# Designing a nanobody against MazF

The target is the bacterial protein MazF (transcriptional modulator of MazE/toxin): MTTYSFGDIVLIGFPHTSQSEMAKRPALVIYDSADNDLLLARITSQRYTSQSDYRIIDWQDAGLILESYIRLGKLATIEKKYVLRLLGRLQKQEQDKVLSILKDIVCGGH

The starting nanobody, numbered sequentially along the chain: QVQLVESGGGLVQAGGSLRLSCAASGSIASYYAVGWYRQAPGKQRELVAAILNDGSTNYADSVKGRFTLSRDNAKNTVYLQMNSLKPEDTAVYYCNVQDEGDYWGQGTQVTVSS

Folding the sequences together gives this model.
């Protein structure tokens, strides 16, 4: 069983999609529960600027092919069998920034 | 497992144009991303242009404004239109899918004479 770490970027395939453009997308690994599931954050090339979105600075070094955004408000649990490929990994500096945003989302509410 | 065949290379004078084709054995619409890469002798292979399944594109700075990607889902083909070619564009050009990116074909040679 492949183990993933926070900061890994994977390509995932969505189950039960009937449309071609919805079959696959990149995602950031948030947590590997070690029970065959991953907690993932959505990655998209569409620009988003909310407090829960992060623009990837070194996207090419992370294994992406366009400037991309991590949507930290769009978390999902996916079985590891739907991971198609490891694309790369966020640089440590960017991992720290993502972690800060996640902490704010969870702990910084009213 | 997907087969990609590059074609359309050749010898051209500086300022000329070429159109490269990348024909896929499977449905091109099922790939997340298709990229054109080039490798000159003694250099690392570099990304030249990419197109995502949603139609978004990216171009290397060295080719912006001169190269245009397009795809034809009915023909399972991705095209790279190369205009205003320069000698530094001389390379072997490859197409590759991000979904299964570890295999590379033979590519197509582009040679731009001064």
């Amino acid at each position: 069983m492949t183990t993933y770490s926070f900061g890994d970027i994977v390509l995932i395939g969505f189950p039960h999609t009937s449309q071609s453009e919805m079959a696959k997308r990149p995602a950031l690994v948030i947590y590997d529960s070690a029970d065959n599931d991953l907690l993932l954050a959505r990655i998209t090339s569409q620009r988003y600027t909310s407090q829960s979105d992060y623009r990837i600075i070194d996207w090419q070094d992370a294994g992406l092919i366009l400037e991309s955004y991590i949507r930290l408000g769009k978390l999902a649990t996916i079985e590891k069998k739907y991971v198609l490929r490891l694309l790369g990994r966020l640089q440590k500096q960017e991992q720290d920034k993502v972690l800060s945003i996640l902490k704010d989302i969870v702990c910084g509410g009213h | 497992q997907v087969q990609l065949v590059e074609s359309g290379g050749g010898l051209v004078q500086a300022g000329g144009s070429l159109r490269l084709s990348c024909a896929a054995s499977g449905s091109i619409a099922s790939y997340y991303a298709v990229g054109w890469y080039r490798q000159a002798p003694g250099k690392q292979r570099e990304l030249v242009a990419a197109i995502l399944n949603d139609g978004s594109t990216n171009y290397a700075d060295s080719v912006k404004g001169r190269f245009t990607l397009s795809r034809d889902n009915a023909k399972n083909t991705v095209y790279l239109q190369m205009n205003s070619l320069k000698p530094e564009d001389t390379a072997v050009y490859y197409c590759n899918v991000q979904d299964e990116g570890d295999y590379w074909g033979q590519g197509t040679q582009v040679t731009v004479s001064s």

All structures and binding outcomes here are computed predictions, and none has been measured in an assay.

## L52→I and N53→K

Both positions are in the binder's CDR2. L52 rests against the target's I65 and L66, while N53 only grazes target K24. Together, L52→I and N53→K appear strongly detrimental to predicted binding.

The model cannot place this candidate reliably. Isoleucine branches closer to the backbone and may fit less well, and a lysine could be repelled by K24. The starting design remains the current lead.

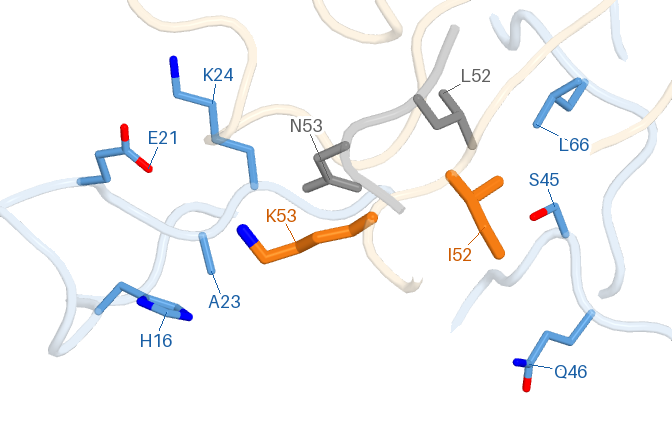
L52→I and N53→K near target K24, S45 and L66, with old side chains gray, new ones orange and target residues blue. Only one of the repeated predictions is pictured each time, with dashes for its possible hydrogen bonds; the description keeps to bonds found in a majority of the models.

## N53→H

A single change is made to the binder: N53→H, at the light contact with target K24. The predicted outcome for binding is a decline.

No dependable binding mode emerges, and the change is dropped. A rigid ring may be harder to accommodate here than a small amide.

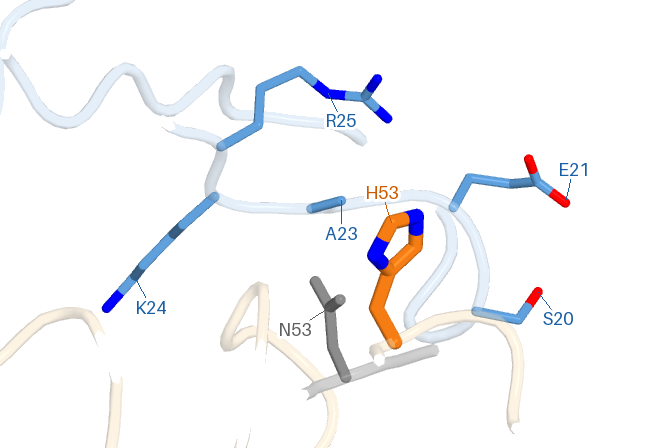
N53→H near target E21, A23, K24 and R25.

## Y32→F and G101→A

Y32 in CDR1 lies against target L11, K24, R25 and P26, and G101 in CDR3 brushes target R85. After Y32→F and G101→A, predicted binding deteriorates sharply.

The placement becomes uncertain, so neither change is kept. Losing the tyrosine hydroxyl or the glycine's backbone freedom could be responsible, but this pair cannot separate them.

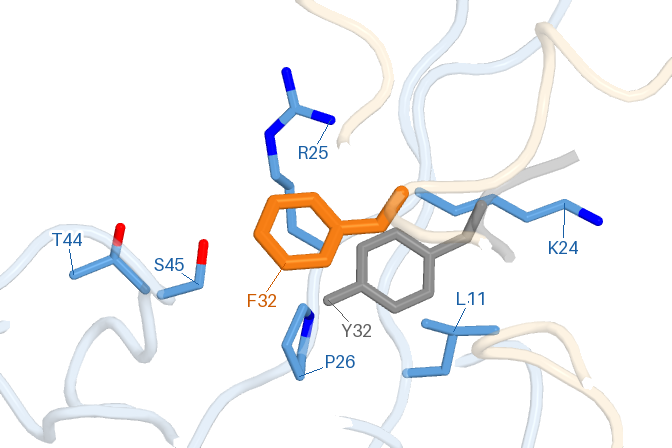
Y32→F near target L11, K24, R25 and P26.

## D54→N and E100→L

D54 in CDR2 makes marginal contact with target S45, as E100 in CDR3 does with target R85. In the prediction, D54→N with E100→L appears detrimental to binding.

The model finds no convincing arrangement, and the lead stands. Both changes remove a negative charge from a binder that faces K24 and R85, though such faint contacts do little to explain the decline.

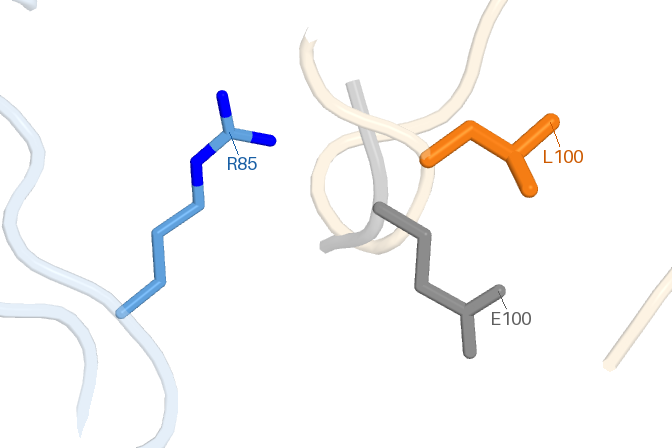
E100→L near target R85, with the variant laid onto the earlier design's pose.

## Q98→Y and D99→Y

In CDR3, Q98 hydrogen-bonds to the backbone of target G63, uses its own backbone to bond to R85, and leans on L87. D99 touches target L11 and forms a salt bridge with K24. With Q98→Y and D99→Y, the predicted outcome is a steep decline.

The candidate has no trustworthy pose and is discarded. Tyrosine cannot supply the salt bridge, and adjacent bulky rings probably crowd this site.

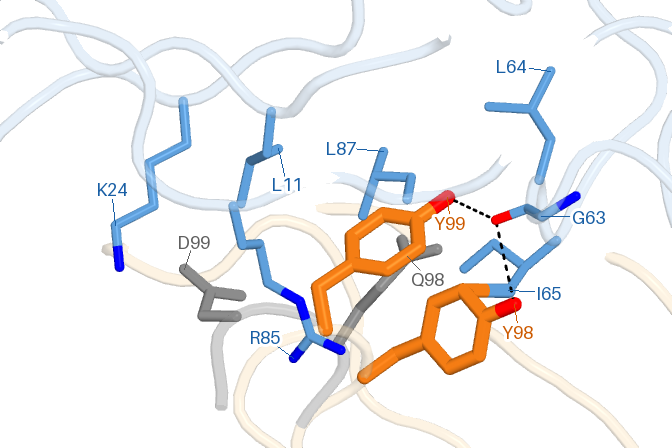
Q98→Y and D99→Y near target L11, K24, G63, R85 and L87.

## Y32→N and L52→F

Y32 covers target L11 and the K24 to P26 stretch, and L52 sits on target I65 and L66. Following Y32→N and L52→F, modelled binding deteriorates greatly.

The complex is no longer well defined, and the pair is dropped. Asparagine offers much less packing surface than tyrosine, while phenylalanine may be too large for the leucine's space.

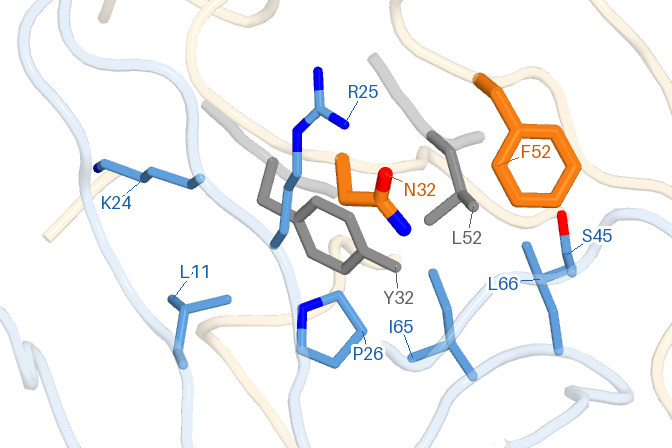
Y32→N and L52→F near target L11, K24, P26, I65 and L66.

## A33→P

A33 in CDR1 sets its methyl group against target I65. A33→P appears highly detrimental to computed binding.

The model cannot settle on a placement, so alanine stays. Proline removes a backbone NH and restricts the chain, which could disturb both this position and neighboring Y32.

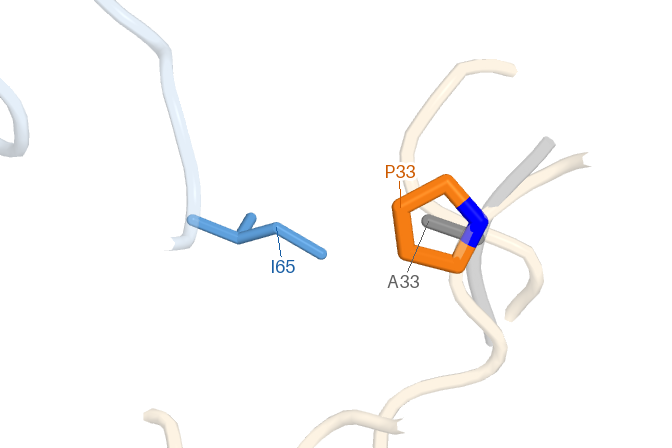
A33→P near target I65, with the variant laid onto the earlier design's pose.

## T57→L

The next change is T57→L in CDR2, where the threonine just reaches target L66. The predicted outcome is an improvement, and this candidate becomes the current lead.

The leucine's contact with L66 is equally faint. Elsewhere, binder S56 gains a hydrogen bond to target S45, while A33 and A50 stop packing against I65 and Q98 loses its bond to G63. The benefit may come from a small shift in how the binder sits, since the leucine's own contact does not explain it.

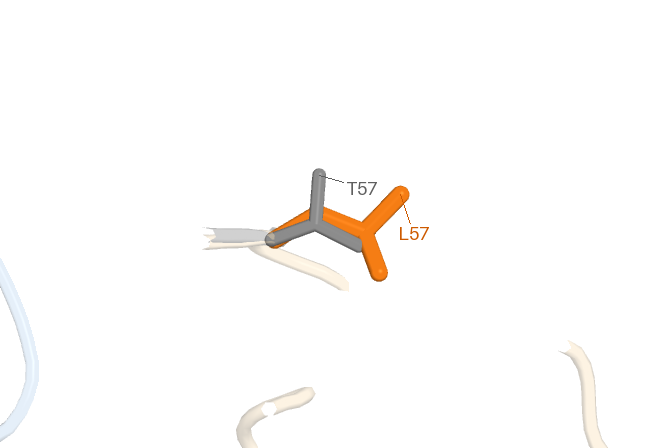
T57→L, with no target residue close enough to be drawn.

## Y32→L and A50→L

In the current lead, Y32 contacts target L11 and P26, and A50 in CDR2 only skims target I65. After Y32→L and A50→L, predicted binding deteriorates markedly.

No reliable complex results, and the lead is unchanged. Leucine is hydrophobic but lacks tyrosine's flat ring and hydroxyl, and at position 50 it may simply be too big.

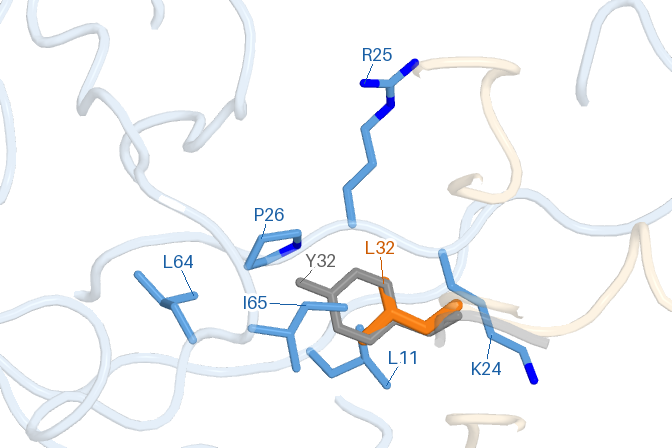
Y32→L near target L11, K24, P26 and I65.

## N58→S and G101→E

N58 in CDR2 hydrogen-bonds to the backbone of target I65 and rests on L66, while G101 lies at the edge of target R85. N58→S with G101→E appears inconsequential for predicted binding.

Serine preserves the asparagine's contacts, and glutamate only brushes R85 despite its opposite charge. Binder Y32 picks up contact with I65, and binder D102 shows a salt bridge to R85. Both changes seem tolerated, but neither is carried forward.

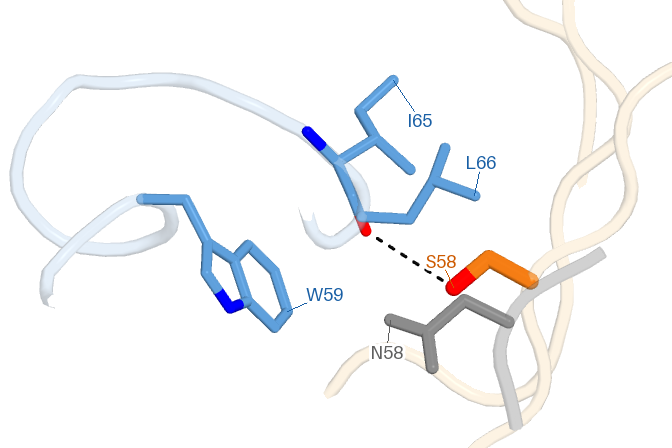
N58→S near target W59, I65 and L66.

## I28→V and E100→P

I28 in CDR1 has no consistent contact with the target, and E100 lightly touches target L84 and R85. With I28→V and E100→P, the computed outcome is a large decline.

The binder's position becomes uncertain, and the lead holds. Proline may distort CDR3 next to D99, or the smaller valine may weaken CDR1's internal packing.

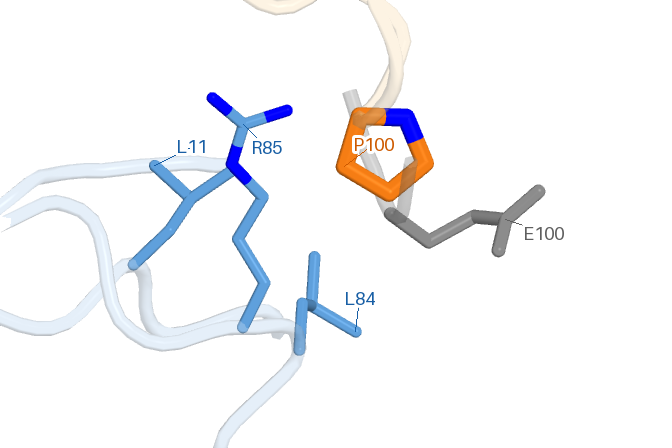
E100→P near target L11, L84 and R85.

## Y32→N

Here Y32→N is made alone, replacing the ring that lies on target L11 and P26. Predicted binding deteriorates severely.

The model has no firm placement for it, and tyrosine stays. This isolates position 32 as sensitive. Since candidates with phenylalanine or leucine also fare badly, albeit alongside other changes, the site may need both the ring and its hydroxyl.

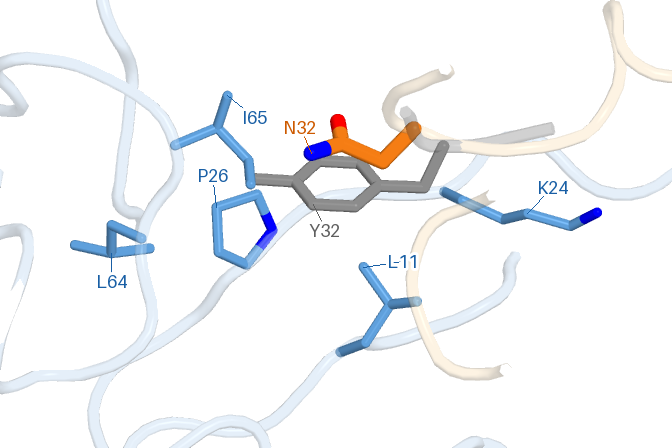
Y32→N near target L11, K24 and P26, with the variant laid onto the earlier design's pose.

## A50→G and G101→P

A50 has a glancing contact with target I65, and G101 has one with target R85. A50→G with G101→P appears very detrimental to modelled binding.

The pose is unreliable, and both changes are dropped. Glycine could loosen the strand entering CDR2, while proline could force CDR3 out of shape. The earlier tolerance of glutamate suggests that position 101 need not be glycine.

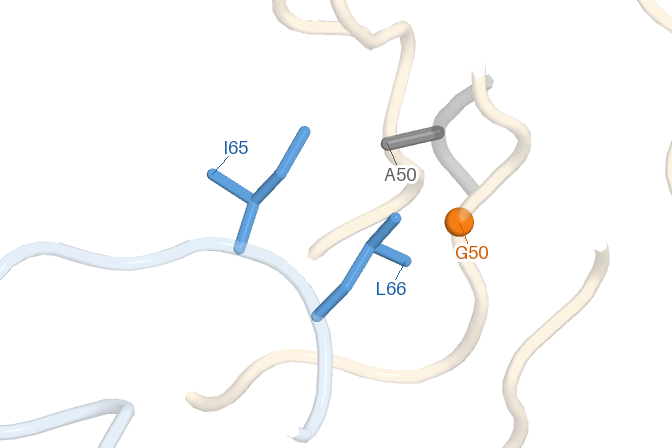
A50→G near target I65 and L66.

## N53→Q and E100→V

In the current lead, N53 hydrogen-bonds to the backbone of target K24, and E100 sits just within reach of target L84 and R85. With N53→Q and E100→V, the predicted outcome is an improvement, and both enter the lead.

The longer glutamine bonds to the backbones of both M22 and K24, and valine packs against L84. Either could account for the gain. Hydrophobicity at position 100 is no guarantee, given the earlier leucine candidate, so shape or the accompanying change probably matters.

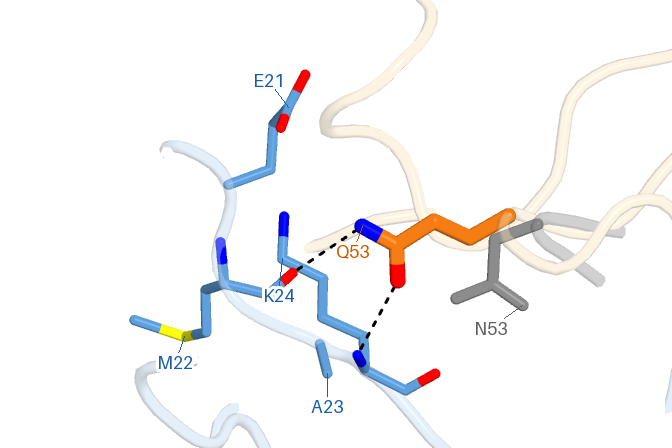
N53→Q near target E21, M22, A23 and K24.

## A29→S and N58→G

A29 in CDR1 grazes target E21, while N58 bonds to the backbone of target I65 and leans on L66. After A29→S and N58→G, predicted binding improves, making this the current lead.

Serine hydrogen-bonds to E21, a natural partner for a hydroxyl. Glycine gives up the I65 bond and keeps only a trace of contact with L66, so those interactions seem dispensable here. The serine is a plausible source of the gain, but it is not tested alone.

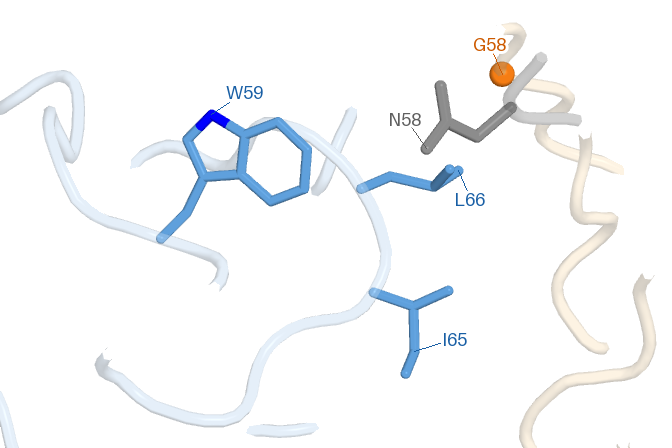
N58→G near target W59, I65 and L66.

## Q53→Y

Q53 hydrogen-bonds to the backbones of target M22 and K24. Q53→Y appears detrimental to predicted binding, so glutamine stays.

Tyrosine lies against K24 and R25 but loses those bonds. Together with the histidine result, this suggests that a flexible amide suits the exposed backbone better than a ring does.

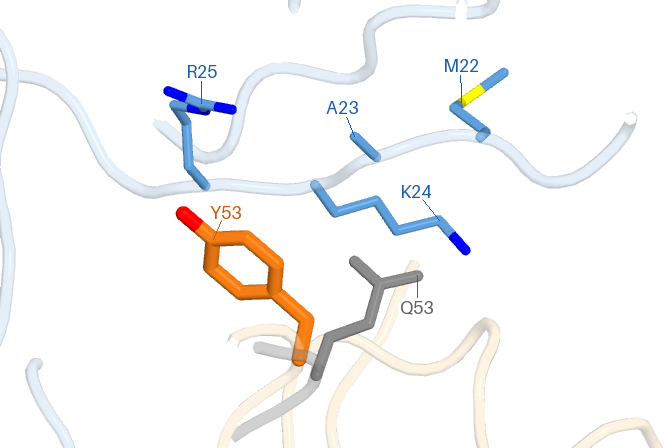
Q53→Y near target M22, A23, K24 and R25.

## What the predictions favor

The best design carries A29→S, N53→Q, T57→L, N58→G and E100→V. Its interface is modelled with confidence, and it is predicted to bind far better than the starting nanobody.

Its sequence is: QVQLVESGGGLVQAGGSLRLSCAASGSISSYYAVGWYRQAPGKQRELVAAILQDGSLGYADSVKGRFTLSRDNAKNTVYLQMNSLKPEDTAVYYCNVQDVGDYWGQGTQVTVSS

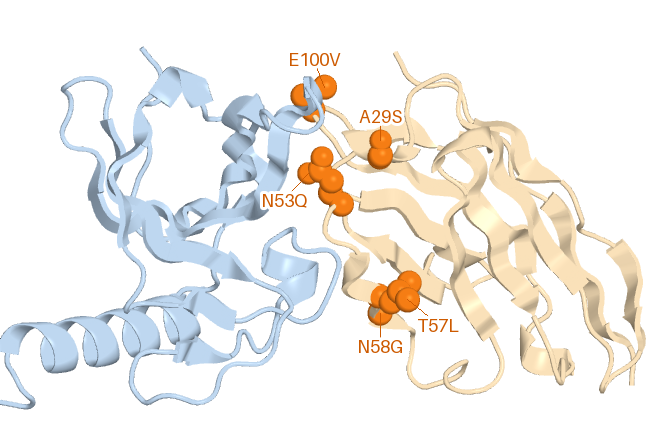
The final complex, with the target pale blue, the binder pale orange and side chains that differ from the start shown as orange spheres.

Along the target's E21 to P26 stretch, the predictions favor polar partners around a tyrosine anchor. Binder S27 and S29 hydrogen-bond to E21, while Q53 and the S30 backbone bond to the target around M22 and K24. Y32 covers target L11, K24 and P26.

In CDR3, they favor acids facing the target's positive charges, with D99 paired to K24 and D102 to R85. The backbones of D99 and G101 also bond to R85, and the compact V100 meets L84. Beyond these, binder L52 supplies hydrophobic contact with target L66, Q98 rests on I65, and S56 bonds to S45. Leucine is favored over threonine at position 57, although it makes little direct contact.

The clearest things to avoid, each tested alone, are asparagine at 32, proline at 33, and histidine or tyrosine at 53. Paired changes also argue, less certainly, against other replacements for Y32, altering A50 or L52, lysine at 53, tyrosines at 98 and 99, and proline at 100 or 101.